# Shaping a nanobody against a Shewanella cyclic diguanosine monophosphate-binding protein

Target sequence: MKDKALVIDERRHFSRILFAASASIHQGENQWQTTILDLSLNGALVEEPVRFSHTGEPITLSFTLQGSDIELQMETELVHQRNHQLGLKCNIIDVDSISHLKRIVELNLGDASILNRELALFVEKHHSAD

Starting nanobody (VHH): QVQLVESGGGLVQPGGSLRLSCAASGFSISGYAKGWYRQAPGKQRELVARFSTLGLINYADSVKGRFTISGDNAKNTVYLQMNSLKPEDTAVYYCNAQERPIDFSYPAPQYWGQGTQVTVSS

Predicted complex (target, then binder):
Amino acid sequence: MKDKALVIDERRHFSRILFAASASIHQGENQWQTTILDLSLNGALVEEPVRFSHTGEPITLSFTLQGSDIELQMETELVHQRNHQLGLKCNIIDVDSISHLKRIVELNLGDASILNRELALFVEKHHSAD
Amino acid sequence: QVQLVESGGGLVQPGGSLRLSCAASGFSISGYAKGWYRQAPGKQRELVARFSTLGLINYADSVKGRFTISGDNAKNTVYLQMNSLKPEDTAVYYCNAQERPIDFSYPAPQYWGQGTQVTVSS
Repeated sequence: MKDKALVIDERRHFSRILFAASASIHQGENQWQTTILDLSLNGALVEEPVRFSHTGEPITLSFTLQGSDIELQMETELVHQRNHQLGLKCNIIDVDSISHLKRIVELNLGDASILNRELALFVEKHHSAD
Repeated sequence: QVQLVESGGGLVQPGGSLRLSCAASGFSISGYAKGWYRQAPGKQRELVARFSTLGLINYADSVKGRFTISGDNAKNTVYLQMNSLKPEDTAVYYCNAQERPIDFSYPAPQYWGQGTQVTVSS
């Protein structure tokens, strides 16, 4: 199954939860539009926005489920910035957002061993943050 | 050795079609994000089409509806079908692959091909 496109076509069967690759990031009073390049339970890779300037404050990543008004948010830490890409590590995510994100990853990844490694790290990080 | 080798570029008339191929060696492309960027003379390299490791497809606005990215994991290859080509599509097209990091604590390694020239001209 190489065709894992996240596009909804009214004439097709829907086998995956879709989300919009268009996203926004928010840091302090600043907001930028971006594109999600990749996504995991523990963070995201996004395109560096035009005129992005990092202040060291947390970055909130927001994006929506395709075909709905449901918005997912994660509070992240910028962990790398290179090649016009931002690596965002998830530090805080609410219960609804993580539930949707887990479903997105499960449906699109197709390899339980990879998902299990992501889940283990997610659980470890949030327990150690007591 | 990780290598990406593009092929399928060439000269084509406006309205024509080309299919680019990117063959990967030294790793399995199925576990990677992969796709195509392009660079026209005097311009910055820009995204054309890309699969994330989750299969999310991103297209540049300028190519939506005309270009289609696909892949064949058994052949360790990713393709770009380019239809309704325009002179503006003239560029060197580069294949890219990037590892899926578990938590993005480190930059995921990226790999680039050498590029293949696409020229759209009457």

The site on this cyclic diguanosine monophosphate-binding protein centres on a strand carrying L37, D38, L39 and S40. Around it lie a largely nonpolar patch at target V105 and L109, a helix bearing E118 and L121, and a strand surface that includes G43, G87 and K89. Numbering runs sequentially along each chain and follows no antibody scheme.

Every structure and binding outcome here comes from prediction, not measurement. Each design mutates the best nanobody so far, called the reference, and is compared with it.

## The central strand and its surroundings

Q: What does L54->Y do in CDR2?

A: Computed binding goes down. The leucine rests against target L39, V105, N108 and L109, while the tyrosine variant cannot be placed reliably. A larger ring with a polar tip may fit this patch less well than a compact aliphatic chain.

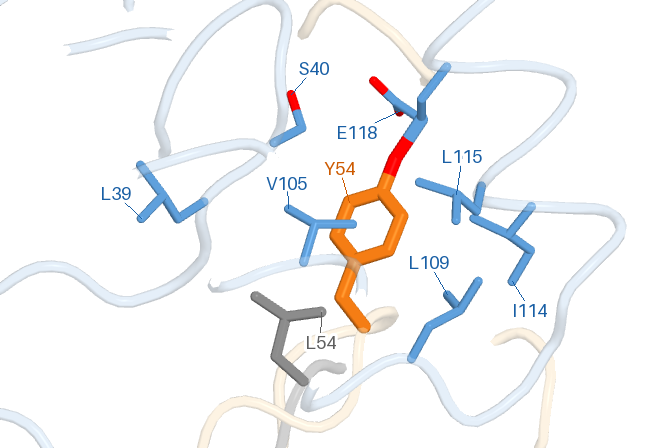
L54->Y near target L39, V105 and L109, with the old side chain gray, the new one orange and target residues blue. The close-ups each come from a single predicted structure, whose polar contacts are dashed; the text follows the consensus of the predictions, so the two can differ.

Q: How does R100->V in CDR3 fare?

A: It is predicted to bind worse. The arginine forms salt bridges with target D38 and E118 and a hydrogen bond to the backbone of L39. The variant's pose is uncertain, but valine has neither the charge nor the reach to link these acids.

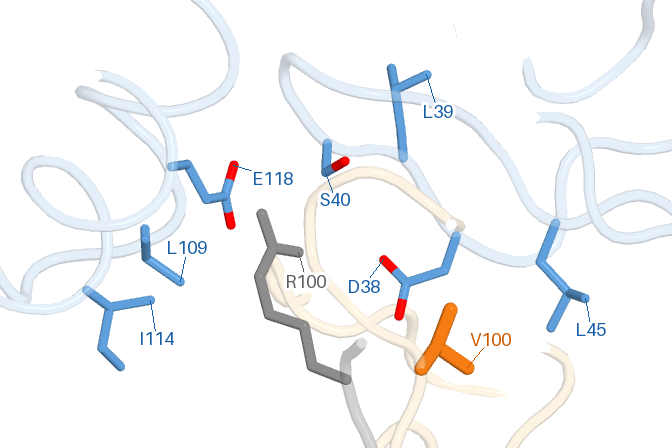
R100->V overlaid beside target D38, L39 and E118.

Q: What follows from S52->P in CDR2?

A: A predicted loss. The small serine lies against target D38, and no dependable arrangement emerges with proline. Its ring may crowd that spot or distort the start of the loop.

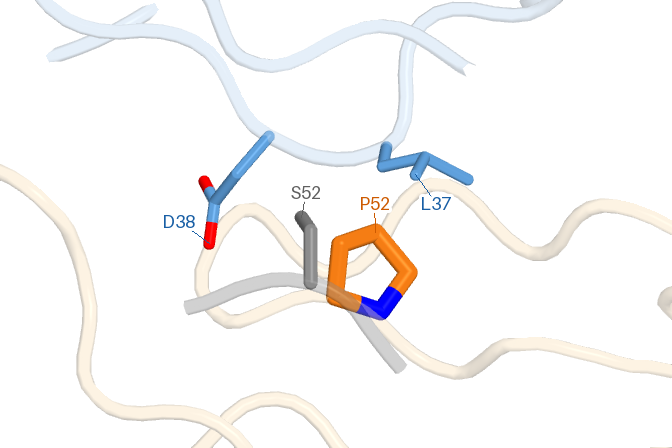
S52->P next to target L37 and D38.

Q: What happens with T53->R/Q110->N, in CDR2 and CDR3?

A: The pair is predicted to be deleterious. Binder T53 hydrogen-bonds to target D38 through both backbone and side chain, whereas binder Q110 only grazes target N83. The new contacts are unclear. Losing threonine's short-range bonding could outweigh any attraction between arginine and the acid, though neither mutation is tested alone.

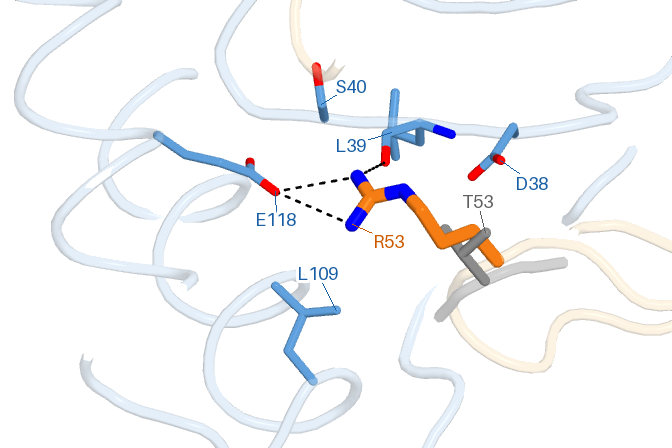
T53->R with target D38, S40 and E118.

Q: What is the effect of A33->R in CDR1?

A: Computed binding falls. The alanine just brushes target D38, and the variant has no trustworthy pose. Since binder T53 and R100 already engage that acid, there may be little room for another long side chain.

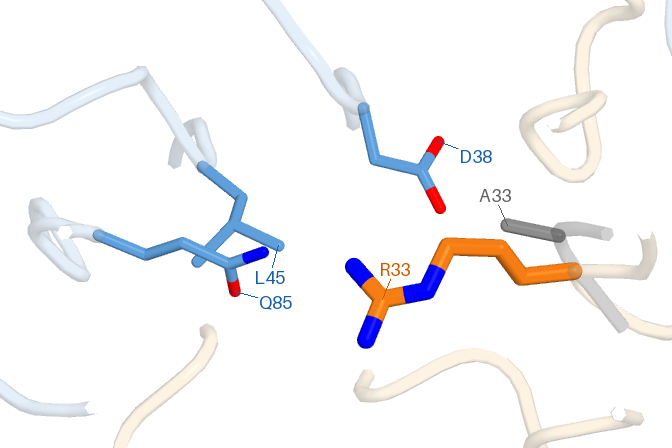
A33->R near target D38, L45 and Q85.

## CDR3 and the strand surface

Q: What does Q110->G do in CDR3?

A: Computed binding goes up, and this design becomes the reference. Glutamine makes only glancing contact with target N83, and glycine has no consistent partner, so direct contacts do not explain the gain. Added flexibility might help the loop settle.

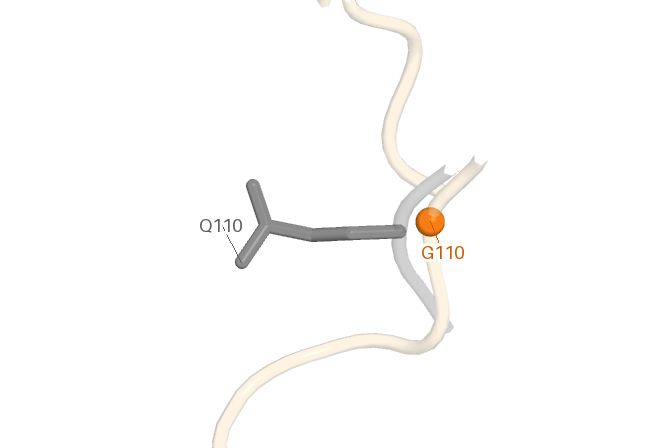
Q110->G in overlay, with no target residue near enough to draw.

Q: How does F104->R in CDR3 compare?

A: It is predicted to bind far worse. The phenylalanine lies over target D38, G43, A44 and L45, and its backbone hydrogen-bonds to H80. Arginine leaves the binding geometry unresolved. Burying a charge against this mostly nonpolar surface is probably costly.

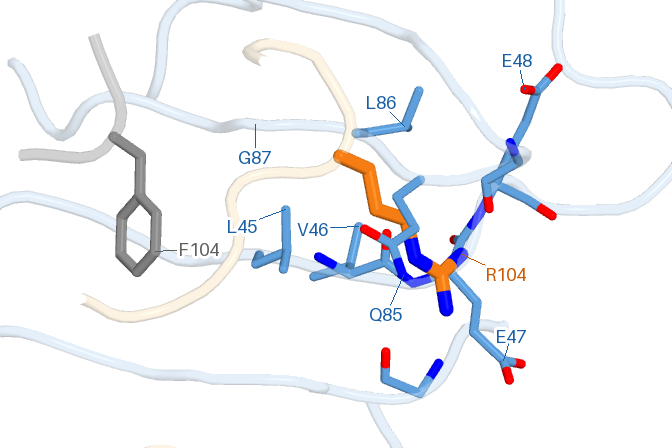
F104->R overlaid near target L45, E47 and Q85.

Q: And F104->L?

A: This is predicted to be neutral, so the reference keeps F104. Leucine still meets target G43, but otherwise contacts G87, L88 and K89. The loop adjusts too: the backbone hydrogen bond to target S40 passes from binder I102 to P101, and I102 leaves target L121. The surface appears to accept another sizeable hydrophobic group, even without an aromatic ring.

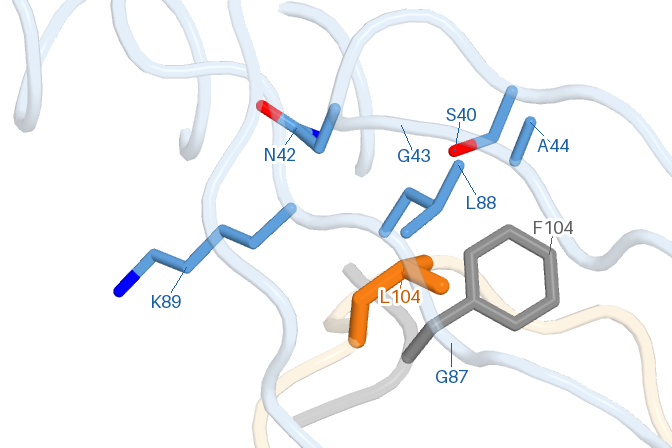
F104->L among target G43, G87, L88 and K89.

Q: What about F104->S?

A: A large predicted loss results, with no reliable placement of the nanobody. Serine is probably too small and polar to cover target G43, A44 and L45. Together with the arginine and leucine results, this suggests a need for hydrophobic bulk.

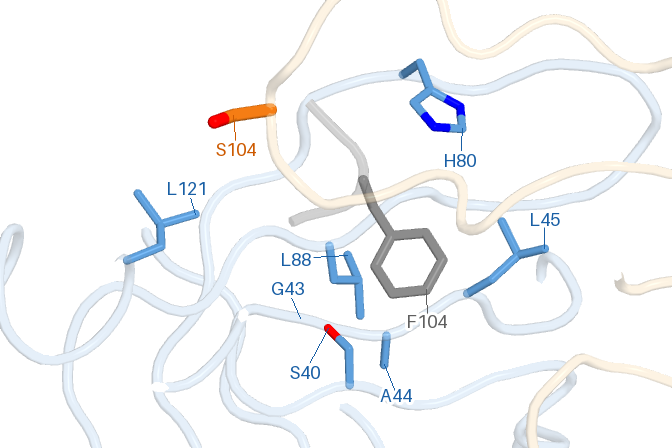
F104->S overlaid beside target G43, A44 and L45.

## The CDR2 face and CDR3 flanks

Q: What comes of L54->D/G110->D, in CDR2 and CDR3?

A: Computed binding drops sharply. In the reference, binder L54 touches target L39, N108 and L109 and bonds through its backbone to S15, while binder G110 has no lasting contact. The variant's contacts cannot be read with confidence. Aspartate at 54 would put a charge against target leucines, a plausible penalty, but the mutation at 110 may contribute.

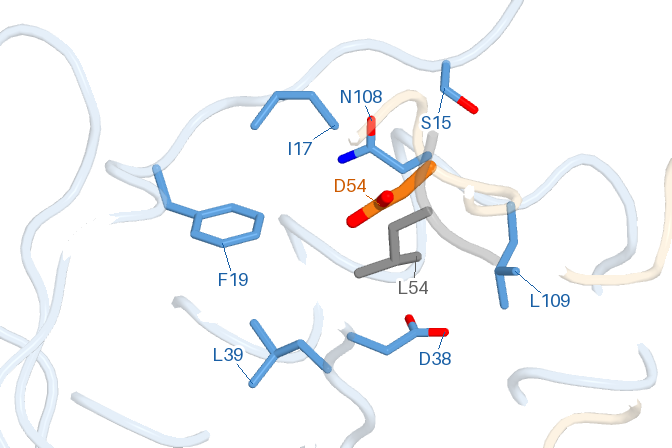
L54->D overlaid near target L39, N108 and L109.

Q: How does L56->I/D103->P, in the same two loops, turn out?

A: It is predicted to be strongly deleterious. Binder L56 nestles against target I17, F19 and I36, while binder D103 touches target N42 and L121 and forms a salt bridge with K125. No convincing pose is found for the variant. Proline removes the charge and restricts the backbone, and isoleucine branches closer to the main chain, so either could be responsible.

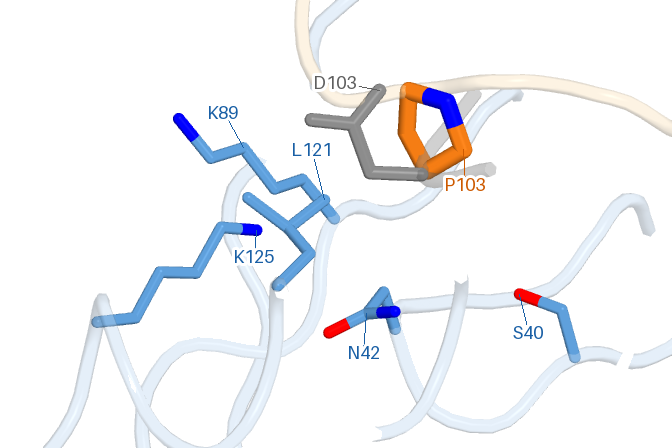
D103->P overlaid with target N42, L121 and K125.

Q: What does S52->V do in CDR2?

A: It brings a large predicted loss. Serine sits against target D38, but where valine would lie is uncertain. Both valine and proline remove the hydroxyl and add nonpolar bulk, which suggests that a small polar residue suits the space beside this acid.

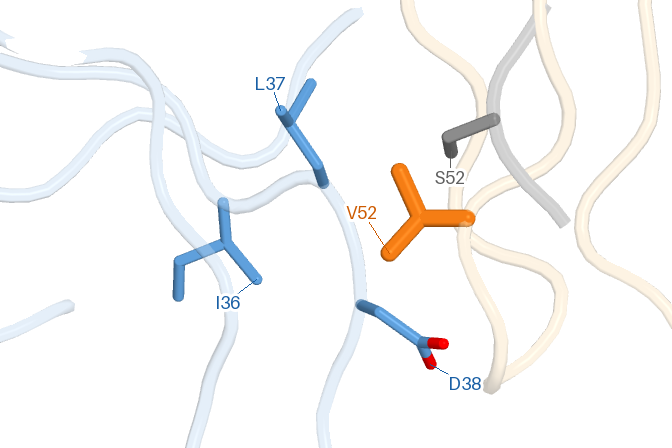
S52->V beside target I36, L37 and D38.

## CDR3 around target S40 and K89

Q: What is the result of P101->N?

A: It is predicted to bind better and joins G110 in the new reference. Proline only skims target S40 and E118, whereas asparagine makes a backbone hydrogen bond to S40, replacing the one from binder I102. The pose shifts: binder Y37 bonds to target Q85, binder F104 trades target L45 for N42 and K89, and binder D103 leaves target N42. Removing proline frees a backbone NH and loosens the loop, so the gain may reflect this wider rearrangement.

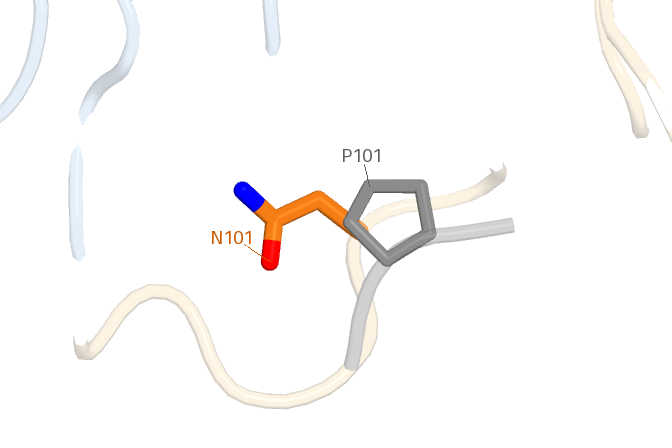
P101->N, with no target residue within drawing distance.

Q: What happens with S105->N/G110->Q, both in CDR3?

A: There is a predicted gain, and both mutations are carried forward. Binder S105 scarcely reaches target K89 and K125, while the longer asparagine hydrogen-bonds to K89. Position 110 regains its original glutamine, lightly touching target N83 and Q85. An amide oxygen is a good partner for lysine, making the new bond a plausible cause, but the two effects are not separated.

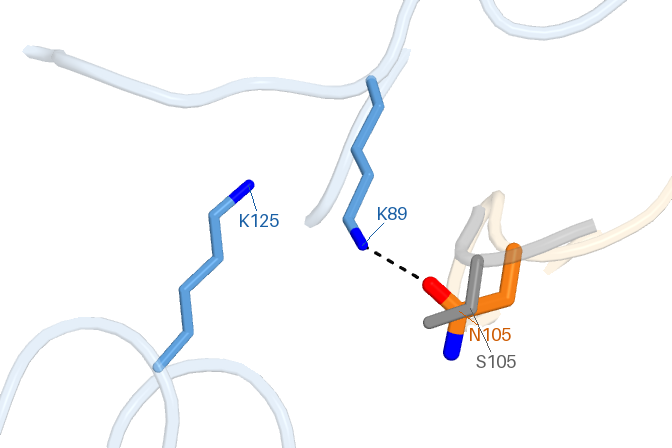
S105->N with target K89 and K125.

## Around target I36, L37 and H80

Q: How does R50->I/L54->D in CDR2 fare?

A: It is predicted to bind much worse. Binder R50 leans on target L37 and hydrogen-bonds to its backbone, and binder L54 covers target L39, V105, N108 and L109. The variant has no well-defined pose. Isoleucine's side chain cannot make that bond, and aspartate seems ill suited to the patch. Both designs containing D54 fare badly, although each carries another mutation.

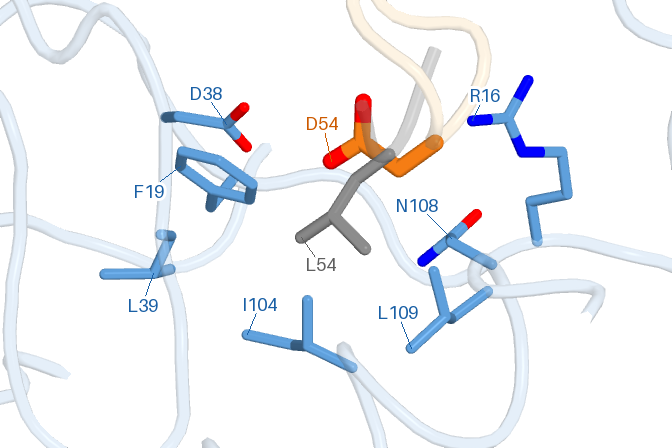
L54->D overlaid among target F19, L39, N108 and L109.

Q: What follows from N58->F/P107->Y, in CDR2 and CDR3?

A: Computed binding goes down steeply. Binder N58 hydrogen-bonds to the backbone of target I36, whereas phenylalanine presses against F19, A21, I36 and L39. Tyrosine keeps proline's contact with target H80, reaches R82 and bonds to N83. However, the pose shifts, and binder L54 leaves target L39, N108 and L109 for S40. The new aromatic contacts seem not to repay that displacement, and neither mutation can be singled out.

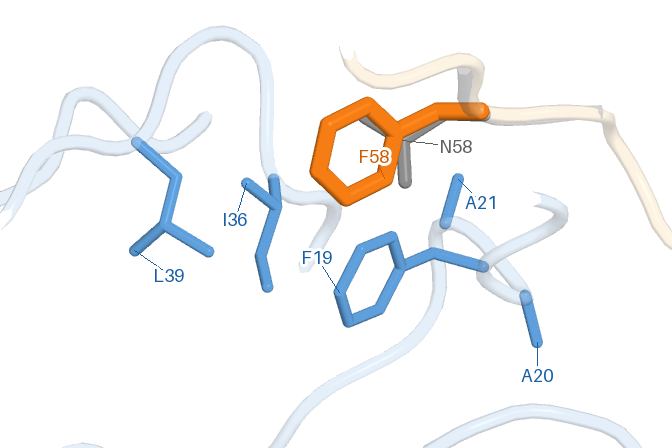
N58->F in overlay near target F19, A21, I36 and L39.

## The whole interface

The best design overall is P101->N/S105->N relative to the start, with position 110 back to glutamine. It is predicted to bind far better than the starting nanobody, and its interface is modelled with moderate confidence.

Final sequence: QVQLVESGGGLVQPGGSLRLSCAASGFSISGYAKGWYRQAPGKQRELVARFSTLGLINYADSVKGRFTISGDNAKNTVYLQMNSLKPEDTAVYYCNAQERNIDFNYPAPQYWGQGTQVTVSS

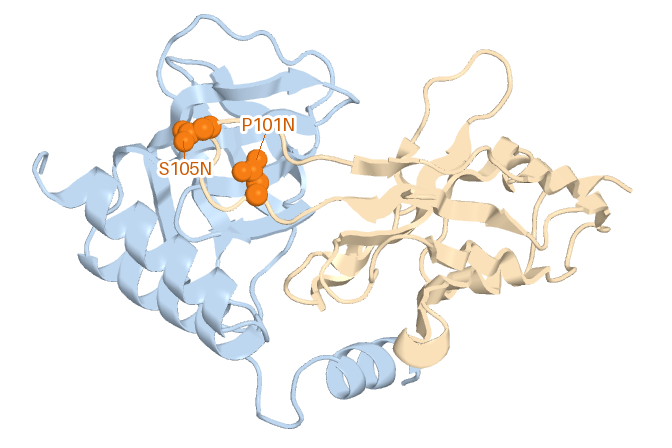
The final complex, with the target pale blue, the binder pale orange and the P101->N/S105->N side chains as orange spheres.

Along the central strand, the predictions favor closely fitted polar groups: a small binder S52 and a hydrogen-bonding T53 at target D38, and binder R100 bridging target D38 and E118. Binder R50 and N58 bond to the target backbone and L56 meets target F19, though none of these three is tested alone.

On either side, they favor hydrophobic cover, with leucine at binder 54 against target L39 and L109, and phenylalanine or leucine at binder 104 over target G43. In CDR3, the preferred design also has N101 bonding through its backbone to target S40 and N105 reaching target K89.

They disfavor charged or small polar residues at binder 104, tyrosine and probably aspartate at 54, valine or proline at 52, arginine at 33, and valine in place of R100. Extra aromatic contacts also look unhelpful when they come with a shift that pulls binder L54 off its patch.